Substitutions in a nanobody against an ABM domain-containing protein from Alphaproteobacteria

Target sequence: MYARIINITAQSETQLTMWQEMFKNIGSKNLTELGAIQITLTKISPNKAVLVNIYKDKNTAVKVFQNTKDKVSELSKLLKMEINEGEVVFSQNLLTQE

Starting nanobody, numbered sequentially along the chain: EVQLLESGGGLVQPGGSLRLSCAASGRILRTFESAWFRQAPGKERELVSEIYLGDVTNYADSVKGRFTISRDNSKNTLYLQMNSLKPEDTAVYYCNAFIQVNGVLEDYWGQGTLVTVSS

A model of the two together, with the target as the first chain:
Amino acid sequence: MYARIINITAQSETQLTMWQEMFKNIGSKNLTELGAIQITLTKISPNKAVLVNIYKDKNTAVKVFQNTKDKVSELSKLLKMEINEGEVVFSQNLLTQE
Amino acid sequence: EVQLLESGGGLVQPGGSLRLSCAASGRILRTFESAWFRQAPGKERELVSEIYLGDVTNYADSVKGRFTISRDNSKNTLYLQMNSLKPEDTAVYYCNAFIQVNGVLEDYWGQGTLVTVSS
């Protein structure tokens, strides 16, 4: 598995809230269609959030990047984005365990 | 300020080889995608090869098996090894990189280096 981690800093709480709603309604569906197997959006503070996207492998993550990079570039001019990525070395979902 | 500078172009005979370099300078947080493009006289600019984070590569059909893209992360330098050169490879070659600087992601371009393949 391969993870892409995006730290987002908005100019205001209102800007982050608007982006979060658009992401939940539109962006998340697009990422799922392109191959994301897990998507987590976490609000850190009124103007900061962290998006974590998991893919089955690096090649899938690259294809998603190439299909979204123009939109990401435009958004990064409005909401500051810091992107890091790498191999997932451990993952466990305890919420679905019985 | 991010700057890309190509080097290694020149005149070479058909069947010869050249190695292009693209040195990146400035306060670069991360380079995600790098590419070589070329533009022959009277033609539109075309993609030659691209590399993602140093290891996922793609090539135009016209250069497959002859050209090799690579990146040296320690030197922030992109390379294009061009073998078995043909007159139709004659073009200005441009370095392109999709780079993260201070939270903003966008493409950067070099000024180009001329490759002439002529007998």

All structures and changes in binding described here were predicted by computation, and none was measured.

Mutant 1. V104I and L105R were made in CDR3 of the starting design. V104 had only grazed target S76, K77 and K80, while L105 had packed against target I83 and hydrogen-bonded through its backbone to S73 and S76. The result was a large predicted loss, and the start remained the working design. No reliable pose emerged, but a long, charged arginine may have fitted poorly against hydrophobic I83.

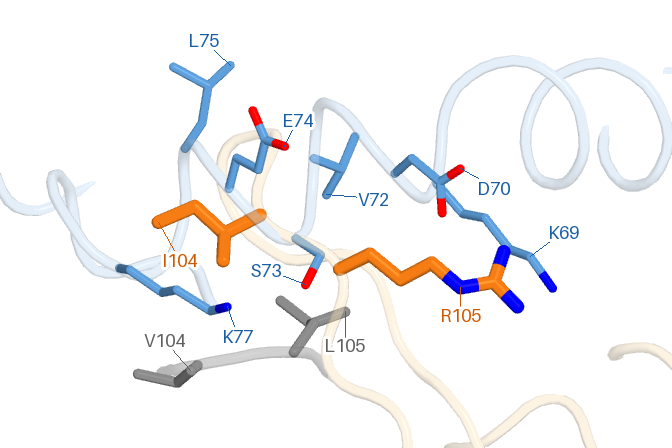
L105R and V104I overlaid on the earlier pose near target V72, S73 and K77, with old side chains gray, new ones orange and target residues blue. Dashes in these pictures mark polar contacts in a single prediction; only those that persist from model to model count as bonds in the text.

Mutant 2. Q100E and L105H also changed CDR3. Q100 had rested on target E82 and hydrogen-bonded to the backbone of M81 and I83, the strand residue that L105 covered. A predicted gain made this the working design. E100 kept the E82 and I83 contacts but released M81, whose backbone now bonded to H105. The histidine preserved leucine's contacts and added packing on target V72 and S76, and binder E33 settled against target F65. A ring that both packs and hydrogen-bonds probably suited this spot between helix and strand, although neither substitution was tested alone.

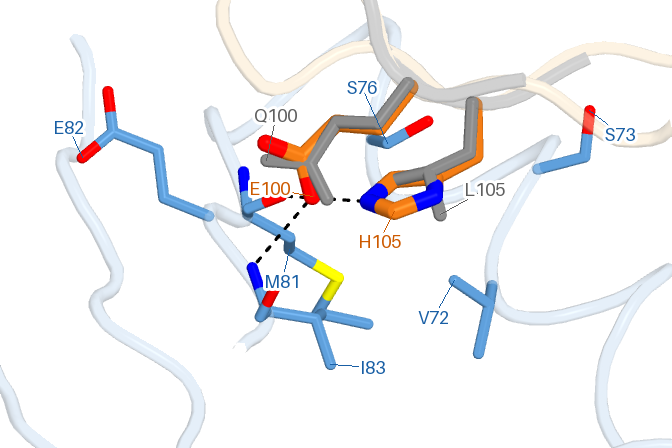
L105H and Q100E beside target V72, S76, M81, E82 and I83.

Mutant 3. Y52E in CDR2 and F98E in CDR3 replaced aromatic rings with acids. Y52 had lain against target K58, V62, F65 and E85, hydrogen-bonding to R4 and E85, and F98 had packed on target F65, K69 and S73. The pair brought a large predicted loss and was discarded. The complex could not be modelled with confidence, plausibly because charged groups made poor cover for hydrophobic V62 and F65.

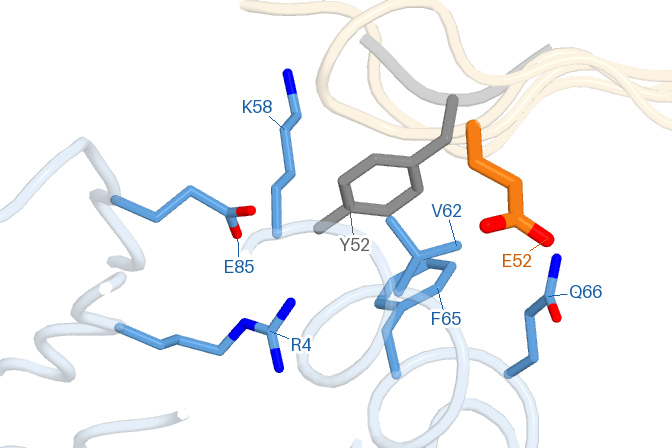
Y52E overlaid on the earlier pose among target R4, K58, V62, F65 and E85.

Mutant 4. E50D shortened a CDR2 residue that had brushed target Q66, and Y52F removed the hydroxyl from the ring bonded to target R4 and E85. This was a predicted loss, and mutant 2 stayed in place. D50 remained peripheral, while F52 packed on target V62, F65 and Q66 without hydrogen bonds. Binder E33 lost its contacts with target F65 and Q66. The missing polar links apparently outweighed new packing of binder L53 on target K58 and a salt bridge from binder D107 to target K69.

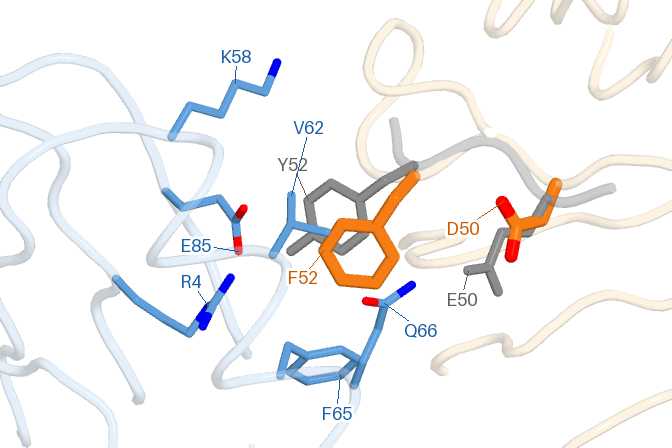
Y52F and E50D with target R4, V62, F65, Q66 and E85.

Mutant 5. E100K and G103K put lysines into CDR3. E100 had contacted target E82 and the I83 backbone, and G103 had paired backbone to backbone with target M81. The predicted loss was large, and neither was kept. With no dependable pose, the cause was uncertain. Added positive charge near target K80 may have disturbed the loop's fit along the strand.

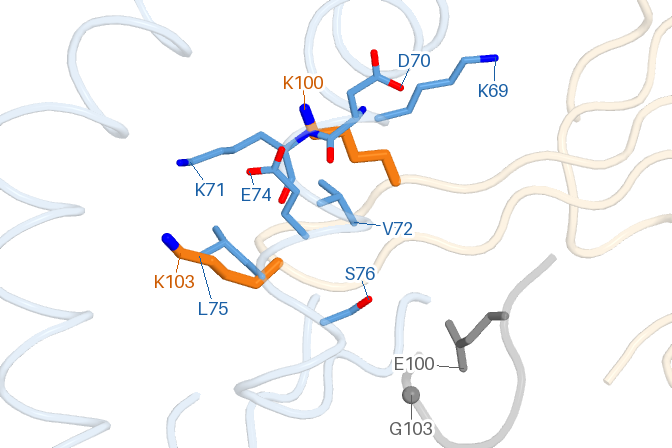
G103K and E100K overlaid on the earlier pose, with target K69, D70, V72 and S76.

Mutant 6. F98Y added a hydroxyl to the ring lying on target F65, K69 and S73, and E106D shortened a CDR3 acid that had leaned on target K77. Together they gave a predicted gain and entered the working design. Y98 still packed on F65 and K69 and now hydrogen-bonded to the K69 backbone, while D106 formed a salt bridge with K77. Either polar link could have helped, since both came with the aromatic packing largely intact.

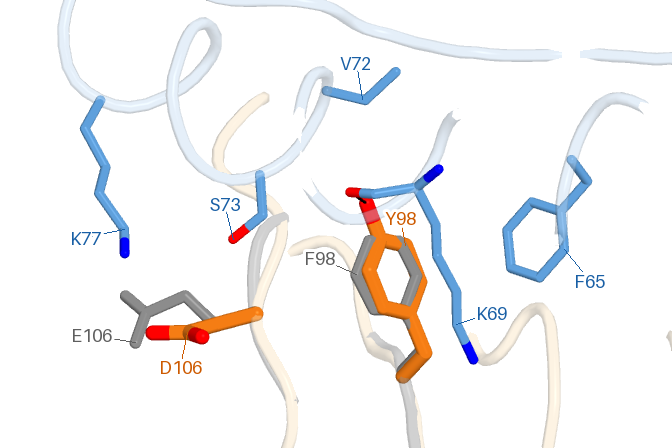
F98Y and E106D beside target F65, K69, S73 and K77.

Mutant 7. R30S in CDR1 and Y52N in CDR2 introduced small polar residues. R30 had hydrogen-bonded to the backbone of target I83, and Y52 had covered target V62 and F65. A large predicted loss followed, leaving mutant 6 as the working design. The nanobody had no convincing placement. Serine was probably too short to reach the strand, and asparagine could offer little of the ring's packing surface.

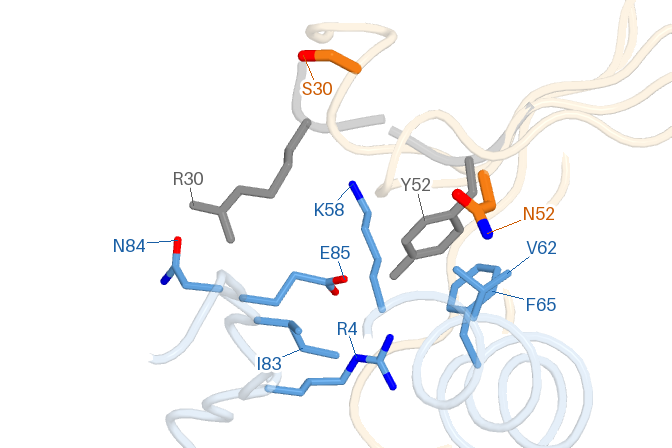
Y52N and R30S overlaid on the earlier pose near target V62, F65, I83 and N84.

Mutant 8. Y98F removed the hydroxyl bonded to the target K69 backbone, and V104R replaced a valine resting on target S76. The combination was set aside after a predicted loss. F98 packed on target F65, K69 and S73, and R104 lay against target K77. Binder D106 exchanged its K77 salt bridge for a hydrogen bond to S73, binder E100 stopped packing on target E82, and binder N102 bonded to target K80. Losing the tyrosine's bond and the salt bridge could both have contributed.

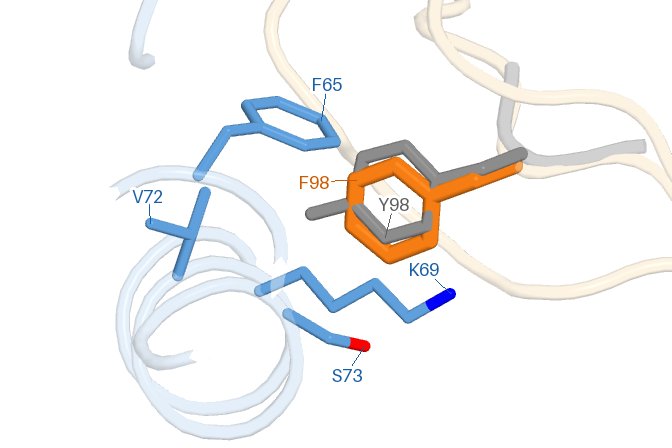
Y98F with target F65, K69, V72 and S73.

Mutant 9. R30Y and D106N each removed a charge. R30 had bonded to the target I83 backbone, and D106 had formed the salt bridge to target K77. They produced a large predicted loss and were dropped. No trustworthy pose was available to explain it. A rigid ring may have been unable to reach the strand as flexible arginine did, and neutral asparagine could not supply a salt bridge.

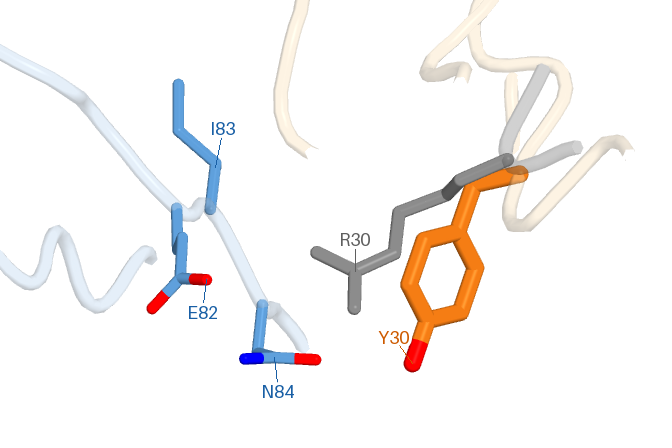
R30Y overlaid on the earlier pose beside target E82, I83 and N84.

Mutant 10. E33Q, G54S and V104R changed all three CDRs. E33 had packed on target F65, hydrogen-bonded to Q66 and formed a salt bridge with K69. G54 had made no consistent contact, and V104 had touched target S76. The outcome was a predicted gain, and all three were carried forward. Q33 stayed on F65 and hydrogen-bonded to K69, while S54 packed on target Y2 and K58 and bonded to K58 through its backbone. Binder Y52 left target R4 and K58 and gave up its E85 bond, packing on and bonding to Q66 instead. Binder Y98 added a bond to the target S73 backbone. R104 hardly met the target, so the new CDR2 contacts seemed a likelier source of the gain.

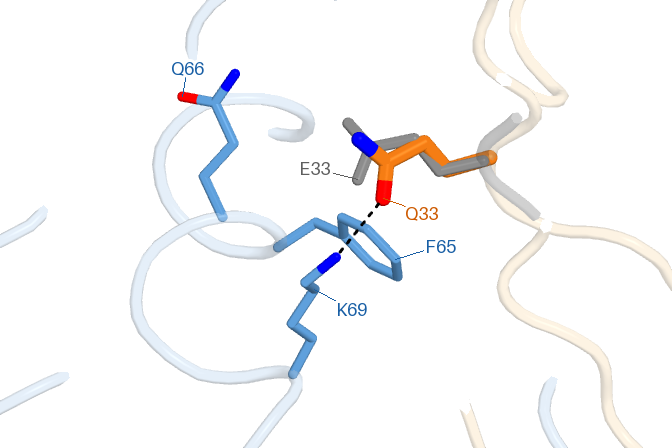
E33Q beside target F65, Q66 and K69.

Mutant 11. F32Y added a hydroxyl in CDR1, and Y98F removed one in CDR3. F32 had packed on target F65 and I83, while Y98 had bonded to the backbone of target K69 and S73. The exchange amounted to a predicted loss, so mutant 10 stood. Both rings still packed, and Y32 bonded to the I83 backbone, but F98 made no hydrogen bonds. Taken with mutant 8, this suggested that the hydroxyl at position 98 mattered.

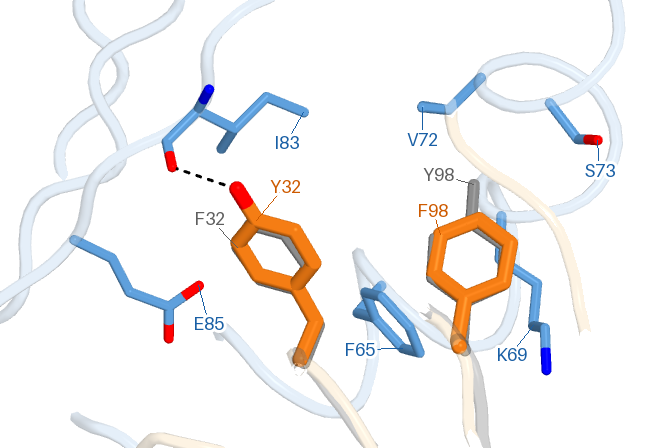
Y98F and F32Y with target F65, K69, S73 and I83.

Mutant 12. L29S and R30K in CDR1 were combined with N102D in CDR3. L29 had lacked a lasting contact, R30 had hydrogen-bonded to target N84 and the I83 backbone, and N102 had bonded to target K80. This mutant became the working design on a predicted gain. S29 also stayed clear of the target, K30 bonded to and packed on N84 while releasing I83, and D102 formed a salt bridge with K80. That charge pairing was a plausible reason, though the three effects could not be separated.

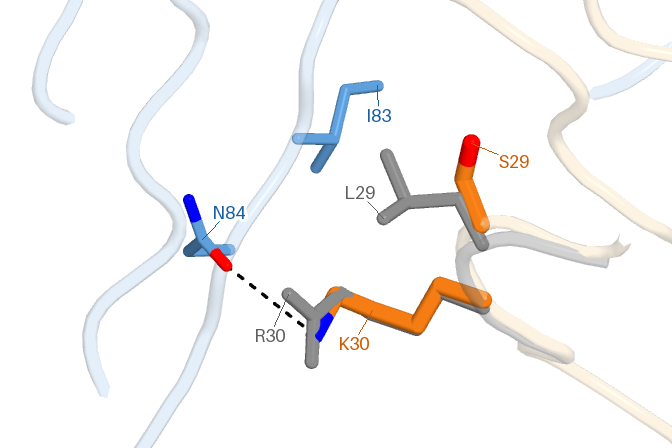
R30K and L29S near target I83 and N84.

Mutant 13. F32L, Y52I and G103L introduced aliphatic side chains. F32 had spanned target F65 and I83, Y52 had packed on target V62, F65 and Q66 and bonded to Q66, and G103 had paired with the target M81 backbone. The predicted loss was large, and none was retained. L103 kept that pairing and packed on target K80, M81 and E82. However, L32 no longer reached I83, and I52 lacked the Q66 bond. Binder S54 lost its Y2 contact and K58 bond as binder L53 engaged target K58 and V62. The smaller residues at 32 and 52 probably filled the site less well than the rings.

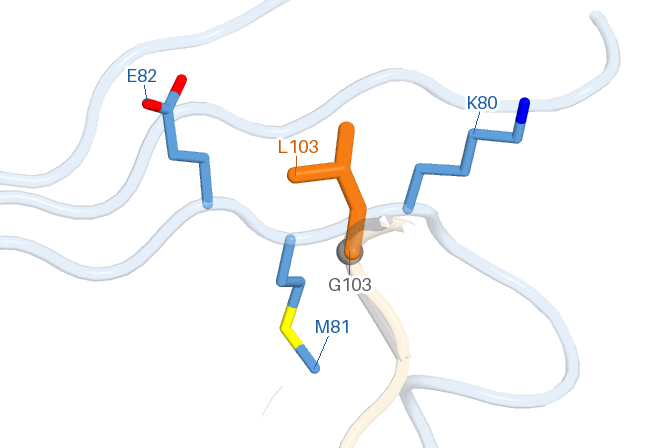
G103L against target K80, M81 and E82.

Mutant 14. F32T and Y52F changed the same rings around target F65, and S54D replaced the serine lying on target Y2 and K58. A predicted loss kept mutant 12 in place. T32 touched F65 but not I83, and F52 packed without bonding to Q66. D54 lost the K58 backbone bond and sat near target E85, where like charges probably repelled. Binder Q33 lost its bond to target K69, and binder K30 shifted from target N84 to the I83 backbone, so several small costs may have accumulated.

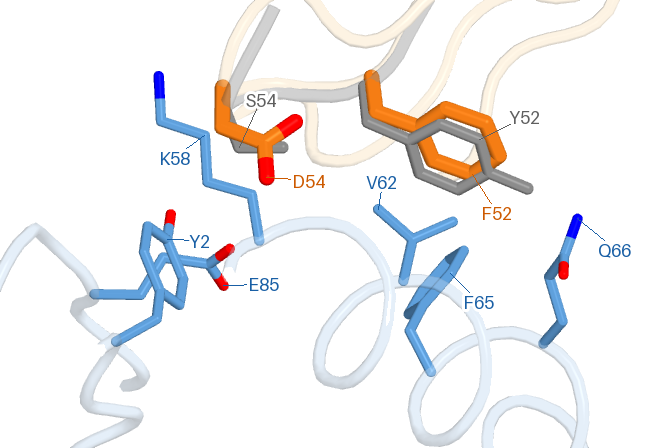
Y52F and S54D among target Y2, K58, V62, F65, Q66 and E85.

Mutant 15. Y52V and V56P both altered CDR2, where Y52 had engaged target V62, F65 and Q66, and V56 had packed on target K58 and V62. They led to a predicted loss and were not adopted. V52 reached V62 and F65 but not Q66, and P56 made no stable contact. Binder L53 again engaged K58 and V62 as binder S54 lost its Y2 contact and K58 bond. The shorter side chain and proline's restricted backbone may have reshaped the loop.

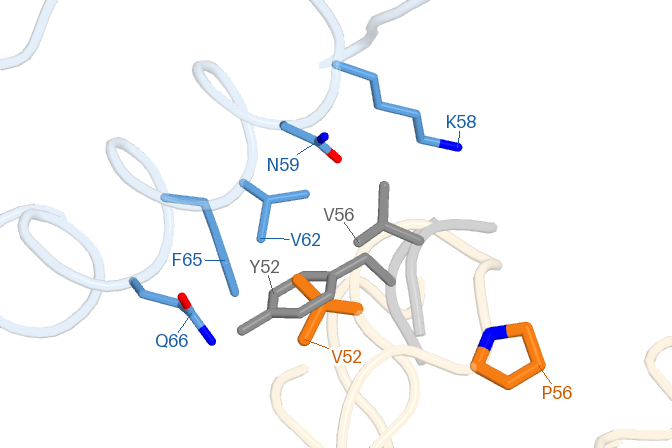
Y52V and V56P with target K58, V62, F65 and Q66.

Mutant 16. S54N enlarged the residue against target Y2 and K58, and Y98D replaced the ring that had packed on target F65 and K69 and bonded to the helix backbone. With a large predicted loss, the pair was rejected. The pose was too uncertain to read, but as in mutant 3, an acid at position 98 probably could not replace aromatic packing, even near a lysine.

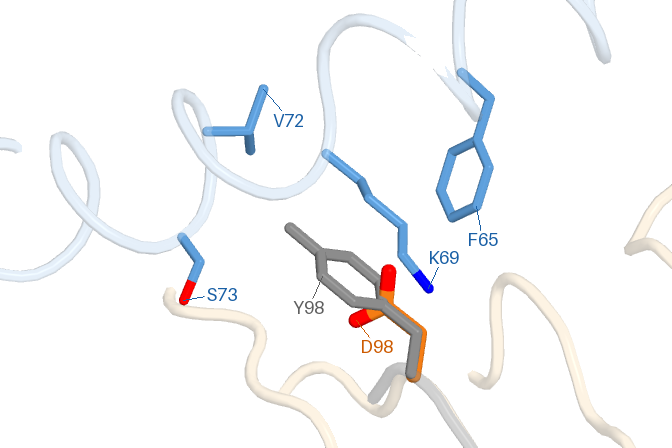
Y98D overlaid on the earlier pose beside target F65, K69 and S73.

Mutant 17. L53I changed a CDR2 residue packed on target E85, and D106N neutralized an acid that by now only skimmed target S73. Predicted binding was essentially unchanged, and the working design was retained. I53 and N106 made the same contacts as their predecessors. D106 had already lost its K77 salt bridge, so its charge apparently mattered little here.

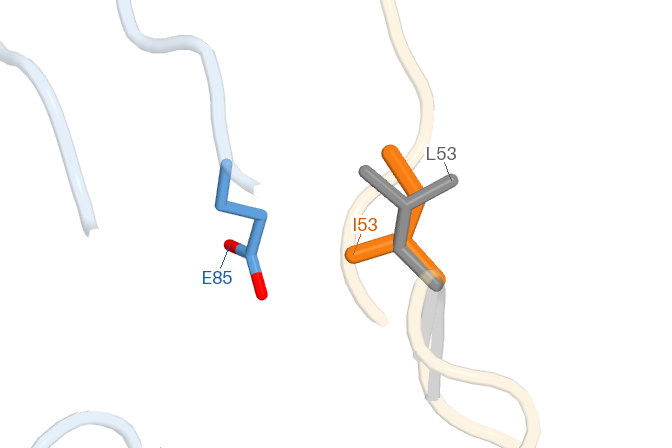
L53I beside target E85.

Mutant 12 was the best design overall, with a confidently modelled interface and a large predicted gain over the start. It carried L29S, R30K, E33Q, G54S, F98Y, Q100E, N102D, V104R, L105H and E106D.

Final sequence: EVQLLESGGGLVQPGGSLRLSCAASGRISKTFQSAWFRQAPGKERELVSEIYLSDVTNYADSVKGRFTISRDNSKNTLYLQMNSLKPEDTAVYYCNAYIEVDGRHDDYWGQGTLVTVSS

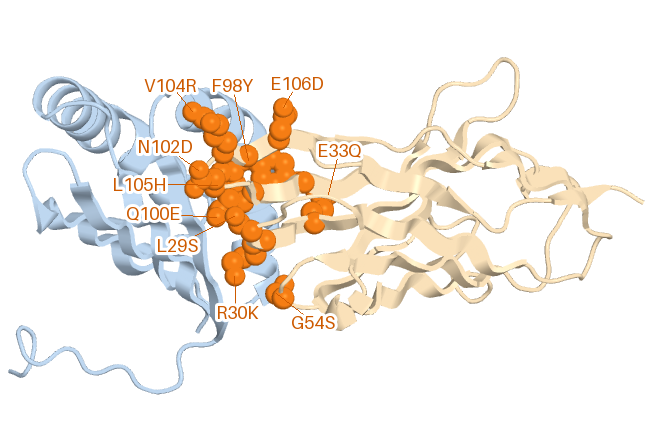
The final complex, with the target pale blue, the binder pale orange and side chains that differ from the start as orange spheres.

The predictions favored aromatic rings around target F65: phenylalanine at binder position 32, reaching target I83, and tyrosines at 52 and 98, whose hydroxyls could bond to target Q66 and the helix backbone. Binder Q33, S54 and V56 extended this surface across target K69, K58, Y2 and V62. Along the target strand from K80 to N84, the favored arrangement was an acid at binder 102, backbone pairing at 103, glutamate at 100 and a long basic residue at 30, with histidine at 105 bridging strand and helix. Binder D107 paired with target K69, though it also lay near the like charge of D70.

Binder positions 29, 53, 104 and 106 appeared more tolerant in the later designs. Since substitutions were always combined, individual preferences remained inferences. The predictions argued against smaller residues at 32, 52 and 98, acids at 52 and 98 or at 54 near target E85, removal of either tyrosine hydroxyl, proline at 56, and basic side chains at 100, 103 or 105.